Nanobody design against a Phytomonas serine/threonine phosphatase

The site on this protein-serine/threonine phosphatase from an unclassified Phytomonas posed a problem of mixed chemistry. Its largely helical surface set methionines and other nonpolar side chains among glutamines and charged residues, so a binder had to cover hydrophobic groups without stranding polar ones. The structures were all predicted, and every statement about binding rested on calculations from them, not on measurement.

Target sequence, possibly a single domain: MRNLLDAELDATNTAHRMRPHPPVTSVLDNQLFIGGLPDNEALQILRKEGVKHIINCCAQEYLTDPLIAEEFHAHNLECYDTADYFILHHDYEPFAKLLMNILQKQEKVFVHCIGGINRSVTLCCTFLMEMLQISPVAAVKKLRKNGRMYILDNVSFRHQLVDFYFQVVLPRINEEEVLHRA

Starting nanobody: QVQLQESGGGLVQAGGSLRLSCAASGRTRRLIAMGWFRKAPGKEREFVAAIQLPFGIIYYADSVKGRFAFSRDNAKNTVYLQMNSLKPEDTAVYYCVARRRFSSRLSLPEEYDYWGQGTQVTVSS

The predicted pose of the binder on its target:
């Protein structure tokens, strides 16, 4: 699994290293938007789409602008983008609870870090894997289908996605297979 | 294949209480939500309450909020609906429901893969 994810990501990241991302990337039928620090183009898109919430995954480095926090419901997380940071252990449960609550209210949300490459992508891919019961590669393909091609260059975060899949997602899928074999 | 078995329905006077139970059996690890809908004669199926199973987040319809309490036992295969301060308009067949896939639309009946047989709740004046 790790080798397959690494091969998928490394080939595409090499091809897209110098190409800009779209200002936001939409998933979950335009309910969840992913990106980096929002510029004016991103904010215009968020307003047009009726996004009501912003989850800032890099609040320890860049607090959400007070004017943006007045316009949107701002939520701050302090996630680090380093090889030794266990983002899923520290941040995923509070992130997922918050995101689930927002989506159940039929409200739209923008999840961002600085570059829209590692922290926001890791947390959102984990949410997609758990809720849709899909593999890390399938979650990555959903982001890439919507234009976010250069992602997950933090290899530790890739491995955390794979570990989450085997520890949490795959056992749920395999319950059906085990019952059939018995 | 998930099987849902409701119990606890019956006749109660207005202002009274009932506790509904729903036991799930079969391939339950894939379930992402469990909940309750109700159907009164001449009305469409109405969402009552649900739990999102990964984190235990509970949602209520506005009409029952503060009066009904959803809970789950530690075995994780049984959910309960404690119904307090019952009103005649709570009279309905109550259905346990479950689903395998995430949806932001908990209130839509078509989003639920599994339905129990239903249990009658009747609230007299």
């Amino acid at each position: 699994m790790r080798n397959l994810l690494d091969a998928e990501l490394d080939a595409t990241n090499t091809a897209h290293r110098m190409r800009p991302h779209p200002p936001v990337t939409s998933v979950l039928d335009n309910q969840l938007f992913i990106g980096g620090l929002p510029d004016n183009e991103a904010l215009q898109i968020l307003r047009k789409e009726g996004v009501k919430h912003i989850i800032n995954c890099c609040a320890q480095e860049y607090l959400t602008d007070p004017l943006i926090a007045e316009e949107f419901h701002a939520h701050n997380l302090e996630c680090y983008d380093t090889a030794d940071y266990f983002i899923l252990h520290h941040d995923y449960e509070p992130f997922a609870k918050l995101l689930m609550n927002i989506l159940q209210k039929q409200e739209k949300v923008f999840v961002h870090c600085i570059g829209g490459i590692n922290r926001s992508v890791t947390l959102c891919c984990t949410f997609l894997m758990e809720m849709l019961q899909i593999s890390p590669v399938a979650a990555v393909k959903k982001l890439r289908k919507n234009g976010r091609m250069y992602i997950l260059d933090n290899v530790s975060f890739r491995h955390q996605l794979v570990d989450f899949y085997f520890q949490v997602v795959l056992p749920r899928i395999n319950e059906e297979e085990v019952l059939h074999r018995a | 294949q998930v099987q849902l078995q409701e119990s606890g329905g019956g006749l109660v006077q207005a202002g009274g209480s009932l506790r509904l139970s729903c036991a799930a059996s079969g391939r339950t690890r894939r379930l992402i939500a469990m909940g309750w809908f109700r159907k009164a004669p001449g009305k469409e199926r109405e969402f009552v309450a649900a739990i999102q199973l990964p984190f235990g987040i509970i949602y209520y319809a506005d009409s029952v909020k503060g009066r009904f309490a959803f809970s789950r036992d530690n075995a994780k295969n049984t959910v309960y609906l404690q119904m307090n301060s019952l009103k005649p308009e709570d009279t309905a067949v109550y259905y346990c429901v479950a689903r395998r896939r995430f949806s932001s639309r908990l209130s839509l009946p078509e989003e639920y893969d599994y339905w129990g047989q239903g249990t009658q709740v009747t609230v007299s004046s």

Residues were numbered sequentially along each chain, not by an antibody scheme. Initially, the nanobody's CDR1 lay mainly against target residues 172 to 180, CDR2 against the helix bearing Met100, and CDR3 between Met131 and Gln106. Each round made replacements in the baseline, the best design up to that point.

Round 1. R105L, in CDR3, was predicted to diminish binding. The binder's Arg105 had hydrogen-bonded to the target's Gln106, which a leucine side chain cannot do. The variant could not be placed reliably on the target, and arginine stayed.

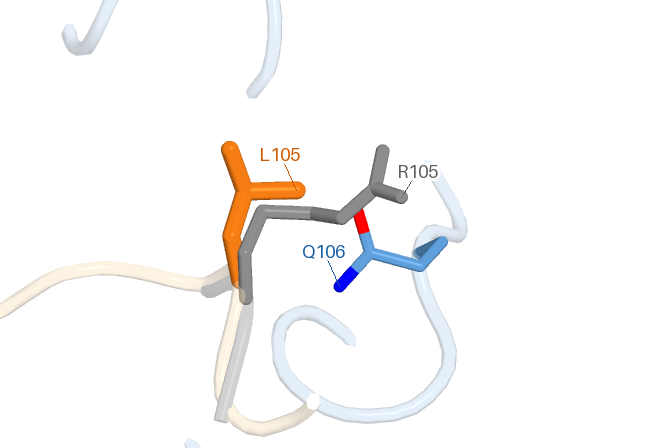
R105L beside Gln106, with the old side chain gray, the new one orange and target residues blue. The close-ups each come from a single predicted structure, whose polar contacts are dashed; only those that persist from model to model count as bonds in the text.

Round 2. F55L, in CDR2, gave a predicted gain and became the baseline. Leucine kept the ring's contacts with target Ala96, Lys97 and Met100, gave up Tyr92 and Glu93, and reached Met131. The binder's Phe102 picked up Met100 but lost Leu103 and a backbone hydrogen bond to Met131, while binder Arg100 lost its bond to Gln133. The smaller side chain may have seated better against the methionines, outweighing those losses.

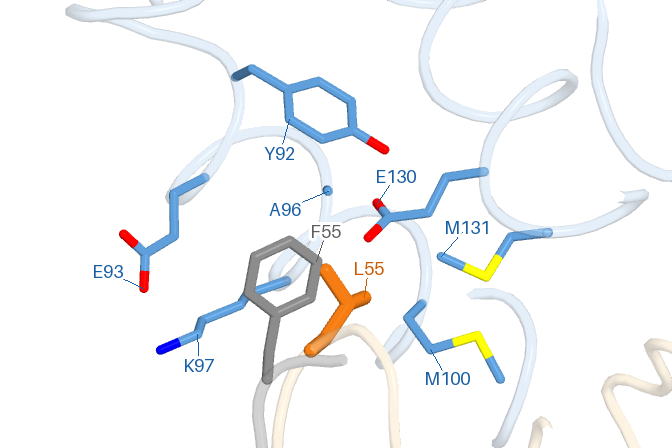
F55L with target Tyr92, Glu93, Ala96, Lys97, Met100 and Met131.

Round 3. L55R made a far poorer predicted binder, with no dependable pose. Arginine probably carried an unwelcome charge into the nonpolar patch that leucine had covered, close to the target's positive Lys97. Leucine was retained.

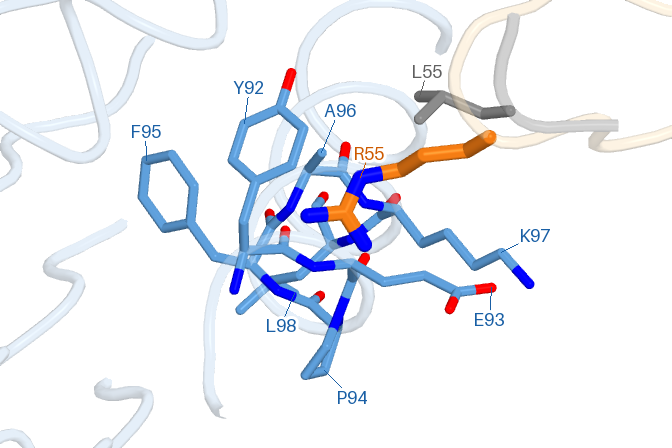
L55R overlaid on the earlier pose, near target Tyr92, Glu93, Ala96 and Lys97.

Round 4. S104K, in CDR3, sharply decreased predicted affinity and was dropped. The binder's Ser104 had rested against target Leu103, hydrogen-bonding to Gln31 and, through backbone, to Gln104 and Gln106. Lysine was probably too long for this niche, although its position was uncertain.

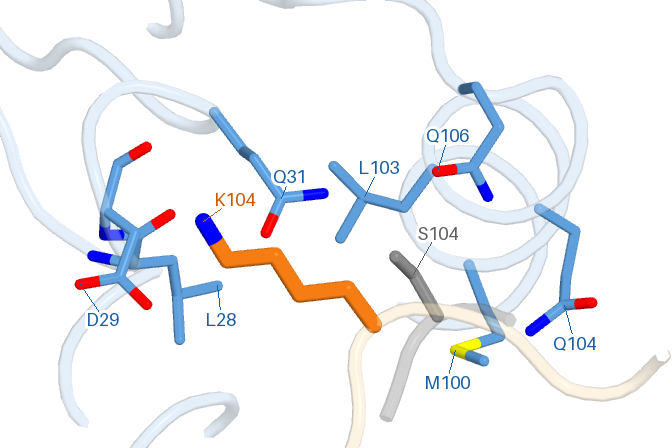
S104K overlaid on the earlier pose, among target Gln31, Leu103, Gln104 and Gln106.

Round 5. F102N, also in CDR3, was predicted to be strongly deleterious. The binder's Phe102 had nestled among target Leu28, Met100, Met131 and Leu132. A small polar amide would fill this hydrophobic pocket poorly, and no convincing complex emerged. Phenylalanine stayed.

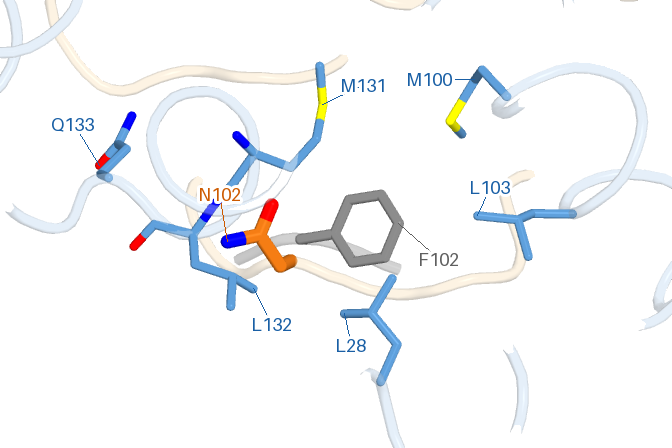
F102N overlaid on the earlier pose, with target Leu28, Met100, Met131 and Leu132.

Round 6. F102Y brought a large predicted loss and was discarded. Tyrosine preserved the ring, yet the binding mode became uncertain. Its added hydroxyl may have lacked either room or a polar partner among the target's leucines and methionines.

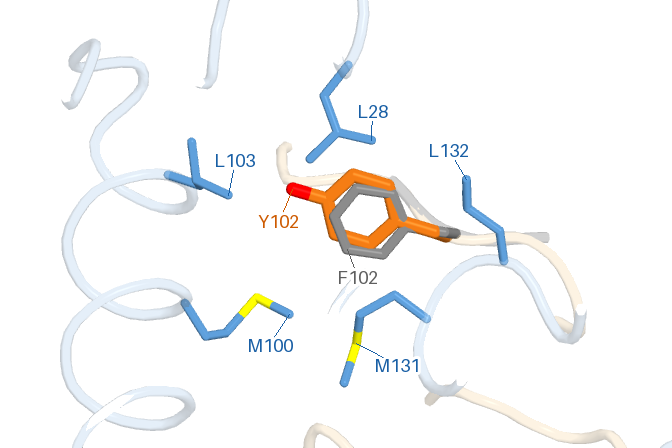
F102Y with target Leu28, Met100, Leu103, Met131 and Leu132.

Round 7. With Q52N, in CDR2, predicted affinity increased, and this became the baseline. Glutamine had pressed against target Met100, whereas the shorter asparagine only grazed Met100 and Met131. The binder's Phe102 now also reached target Phe127, so the shorter amide may have helped by letting that ring settle deeper.

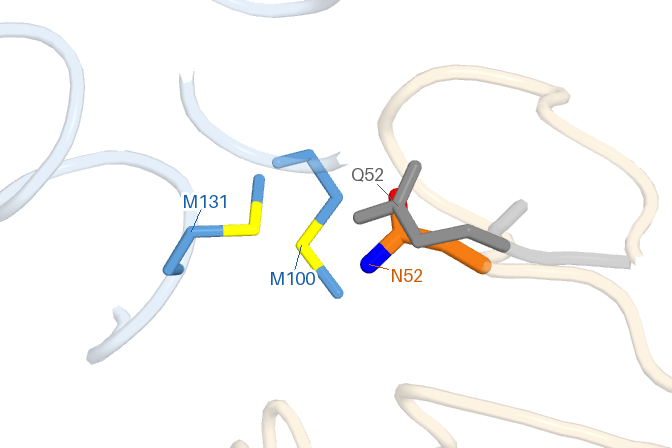
Q52N beside target Met100 and Met131.

Round 8. R29V, in CDR1, was predicted to diminish binding greatly and was not kept. The binder's Arg29 had lain along target Glu175 and Glu176. Valine offered nothing polar to this acidic edge, a possible reason why the model found no reliable pose.

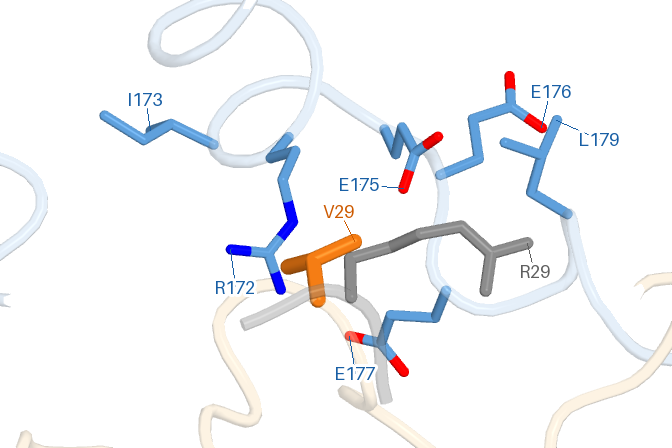
R29V near target Arg172, Glu175, Glu176 and Leu179.

Round 9. F102L was a much poorer predicted binder and could not be positioned with confidence. Phenylalanine, which was retained, had touched target Leu28, Met100, Phe127, Met131 and Leu132. Since leucine is also hydrophobic, the pocket apparently needed the ring's size and flat shape too.

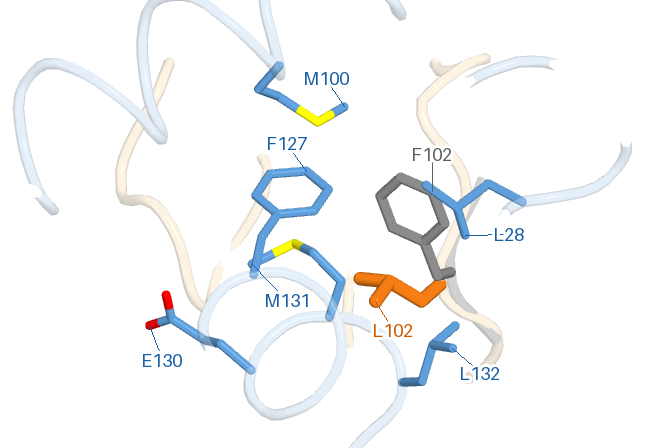
F102L overlaid on the earlier pose, among target Leu28, Met100, Phe127, Met131 and Leu132.

Round 10. R105F produced a large predicted loss and was set aside. Arginine had lain against target Gln106, while the phenylalanine variant had no well-defined pose. Taken with the earlier leucine, this suggested that nonpolar side chains suited that polar edge badly.

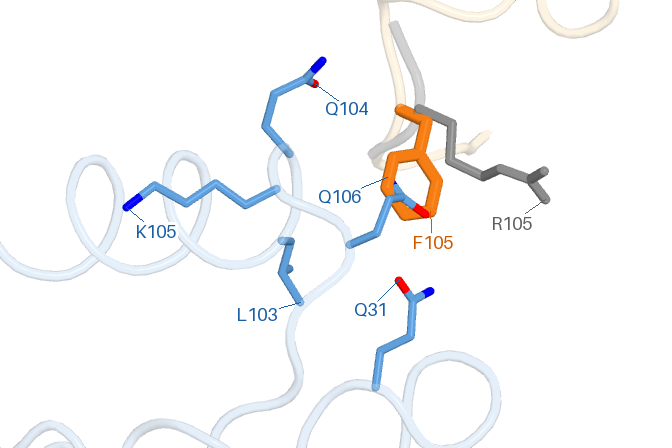
R105F overlaid on the earlier pose, near target Gln31, Gln104 and Gln106.

Round 11. R29T was predicted to be neutral, leaving the baseline unchanged. Threonine gave up the contacts with target Glu175 and Glu176 and merely brushed Arg172, so neither those contacts nor the charge seemed essential. Threonine resembles valine in shape, and its hydroxyl may explain why it was better tolerated.

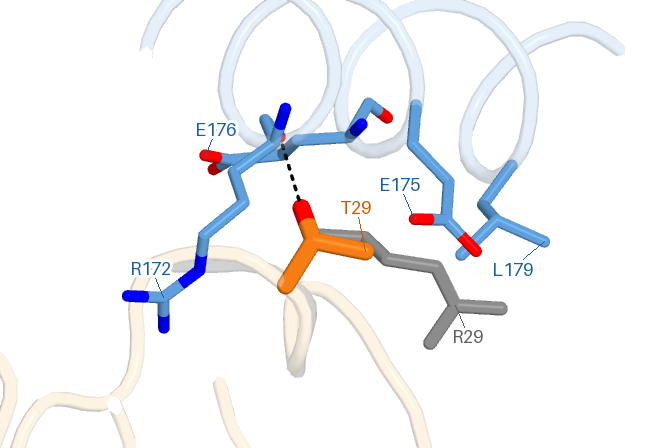
R29T with target Arg172, Glu175, Glu176 and Leu179.

Round 12. S104Y decreased predicted affinity, and serine stayed. Tyrosine lay against target Gln31, Leu103 and Gln106 and kept the backbone hydrogen bond to Gln106. However, it lost serine's bonds to Gln31 and the Leu103 backbone, which probably required a hydroxyl held close to the main chain.

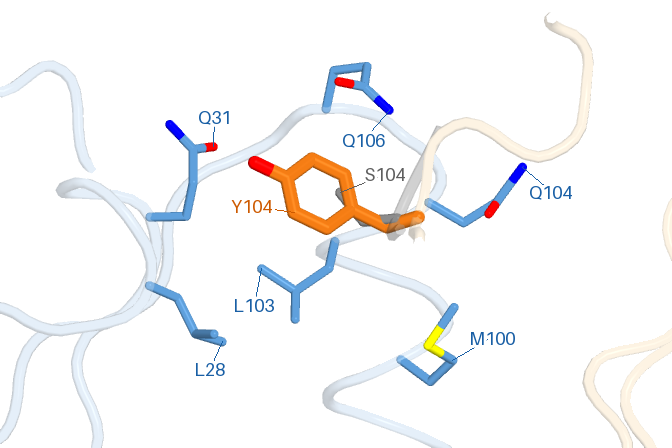
S104Y with target Gln31, Leu103, Gln104 and Gln106.

Round 13. P54L+L55I, in CDR2, was predicted to be highly deleterious and was rejected. The binder's Pro54 had contacted target Glu130 and Met131, and its Leu55 had covered Ala96, Met100 and Met131. Losing proline's rigidity or moving the branch point at 55 could each have upset the loop, but the unreliable model and paired change left the cause open.

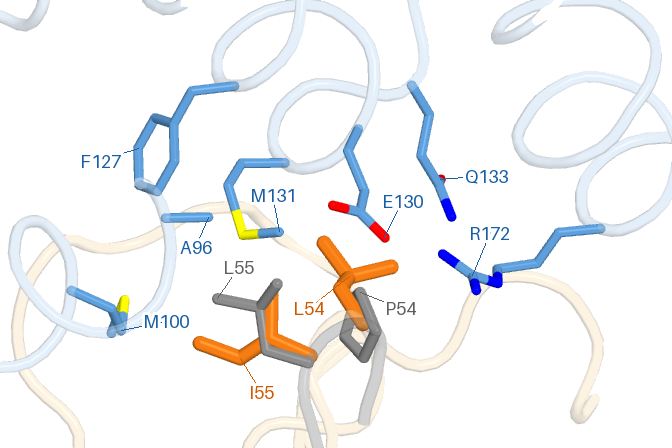
P54L+L55I overlaid on the earlier pose, with target Ala96, Met100, Glu130 and Met131.

Round 14. R29S+S104E gave a far poorer predicted binder, without a trustworthy pose, and was dropped. It removed both the arginine beside target Glu175 and Glu176 and the hydroxyl bonded to Gln31 and Leu103. Earlier results at binder position 104 made glutamate a plausible cause, but neither replacement was tested alone.

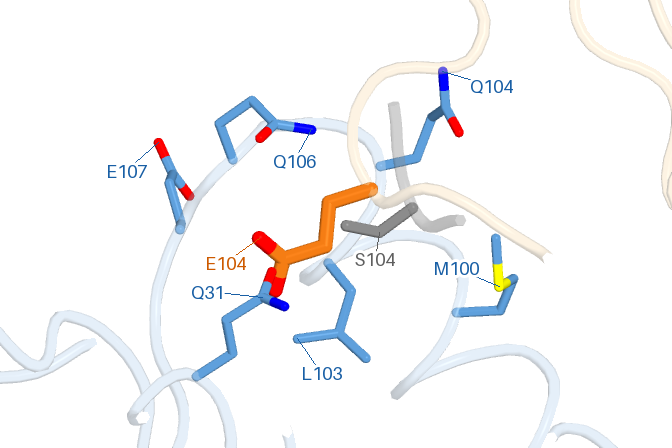
S104E, from R29S+S104E, overlaid on the earlier pose near target Gln31, Leu103 and Gln106.

Round 15. R105N was predicted to boost binding greatly and became the baseline. Asparagine lay against target Gln106, as arginine had. Elsewhere, binder Ser107 gained a hydrogen bond to target Gln104 and binder Asn52 closed onto Met100, while binder Leu106 lost contact with Gln104. A compact polar residue may have let CDR3 settle more favorably along the glutamines.

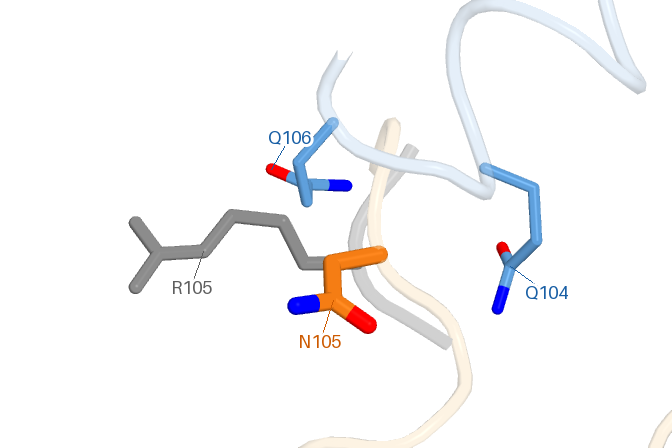
R105N beside target Gln104 and Gln106.

Round 16. I57V+E111K, in CDR2 and CDR3 respectively, was predicted to be beneficial, and both were carried forward. Valine kept isoleucine's contact with target Lys97 but lost Met100. The binder's Tyr59 gained target Met100 and Asn101, and its Leu106 regained Gln104. Neither glutamate nor lysine at binder position 111 touched the target consistently, and this round could not apportion the credit.

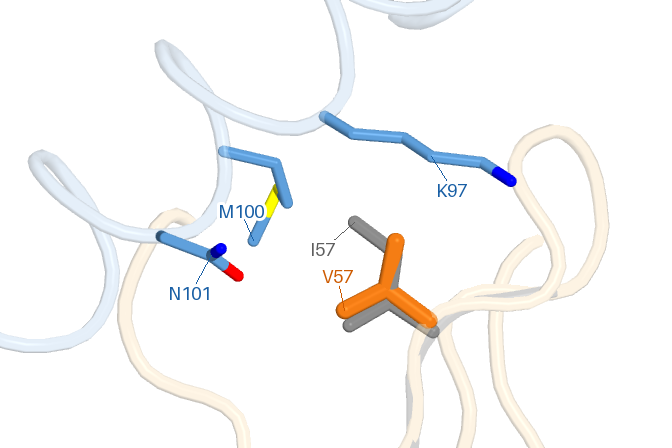
I57V, from I57V+E111K, with target Lys97, Met100 and Asn101.

Round 17. V57I left predicted affinity essentially unchanged, so valine stayed. Isoleucine touched target Lys97 and restored the Met100 contact without evident benefit. Because this reversal retained Lys111, it pointed to E111K as the likely source of the preceding gain, which direct contacts did not explain.

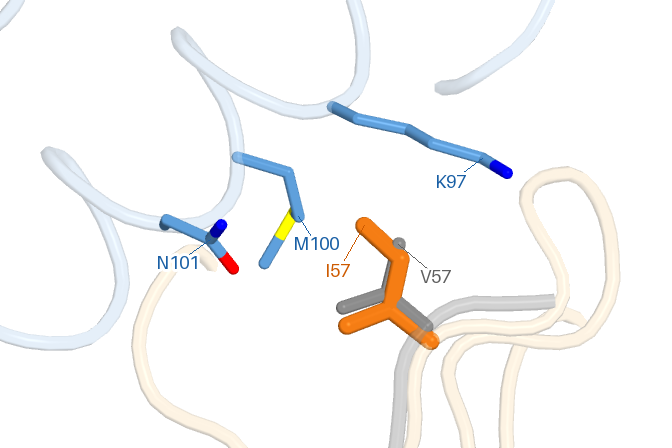
V57I with target Lys97, Met100 and Asn101.

Round 18. I32Y, in CDR1, caused a large predicted loss and was discarded. Isoleucine had rested on target Gln133, whereas tyrosine only skimmed Met100 and Met131. Binder Arg30 lost its backbone hydrogen bond to Gln133, and binder Asn52 and Tyr59 both lost Met100, suggesting that the bulky ring displaced its neighbors.

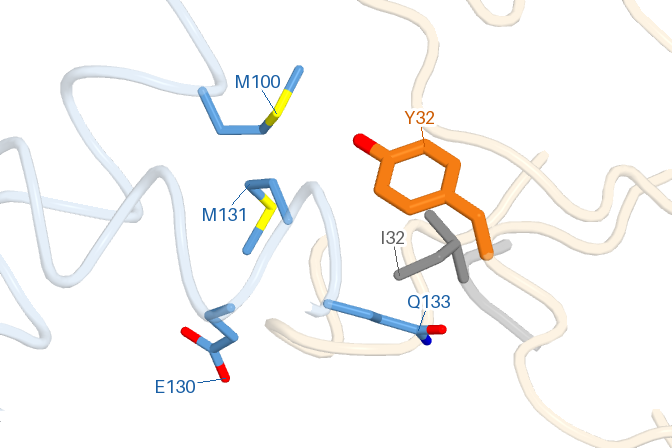
I32Y with target Met100, Glu130, Met131 and Gln133.

The best design came from round 16 and carried Q52N+F55L+I57V+R105N+E111K. It was a far better predicted binder than the starting nanobody, with a confidently modelled interface.

Final sequence: QVQLQESGGGLVQAGGSLRLSCAASGRTRRLIAMGWFRKAPGKEREFVAAINLPLGVIYYADSVKGRFAFSRDNAKNTVYLQMNSLKPEDTAVYYCVARRRFSSNLSLPEKYDYWGQGTQVTVSS

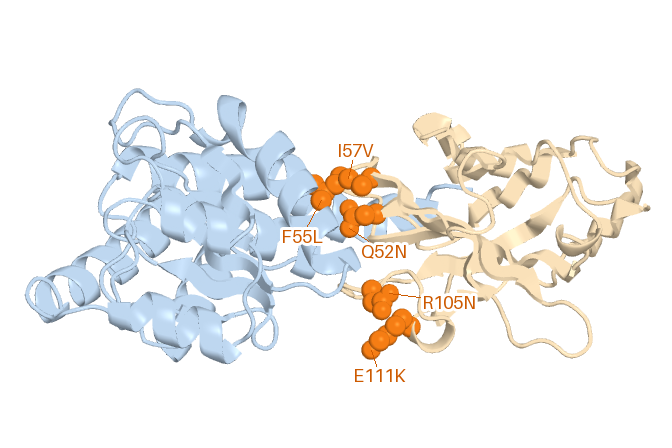
The whole final complex, with the target pale blue, the binder pale orange and side chains differing from the start as orange spheres.

For this target, the predictions favored close nonpolar cover of Met100 and Met131. Binder Phe102 filled the pocket they formed with Phe127 and Leu132, and polar, hydroxylated or aliphatic substitutes all fared badly. Leucine suited binder position 55 better than phenylalanine or arginine, alongside Pro54 and a short amide at 52. Either valine or isoleucine served at 57, with Tyr59 bonding to target Asn101.

Along the target's glutamines, the predictions favored small polar residues: binder Ser104 for Gln31, Asn105 for Gln106 and Ser107 for Gln104. Lysine at binder position 111 appeared to help indirectly, and position 29 accepted arginine or threonine. The choices to avoid were larger side chains at 104, nonpolar ones at 105, valine at 29, and a bulky ring at 32, where isoleucine and the neighboring Arg30 engaged the target's Gln133.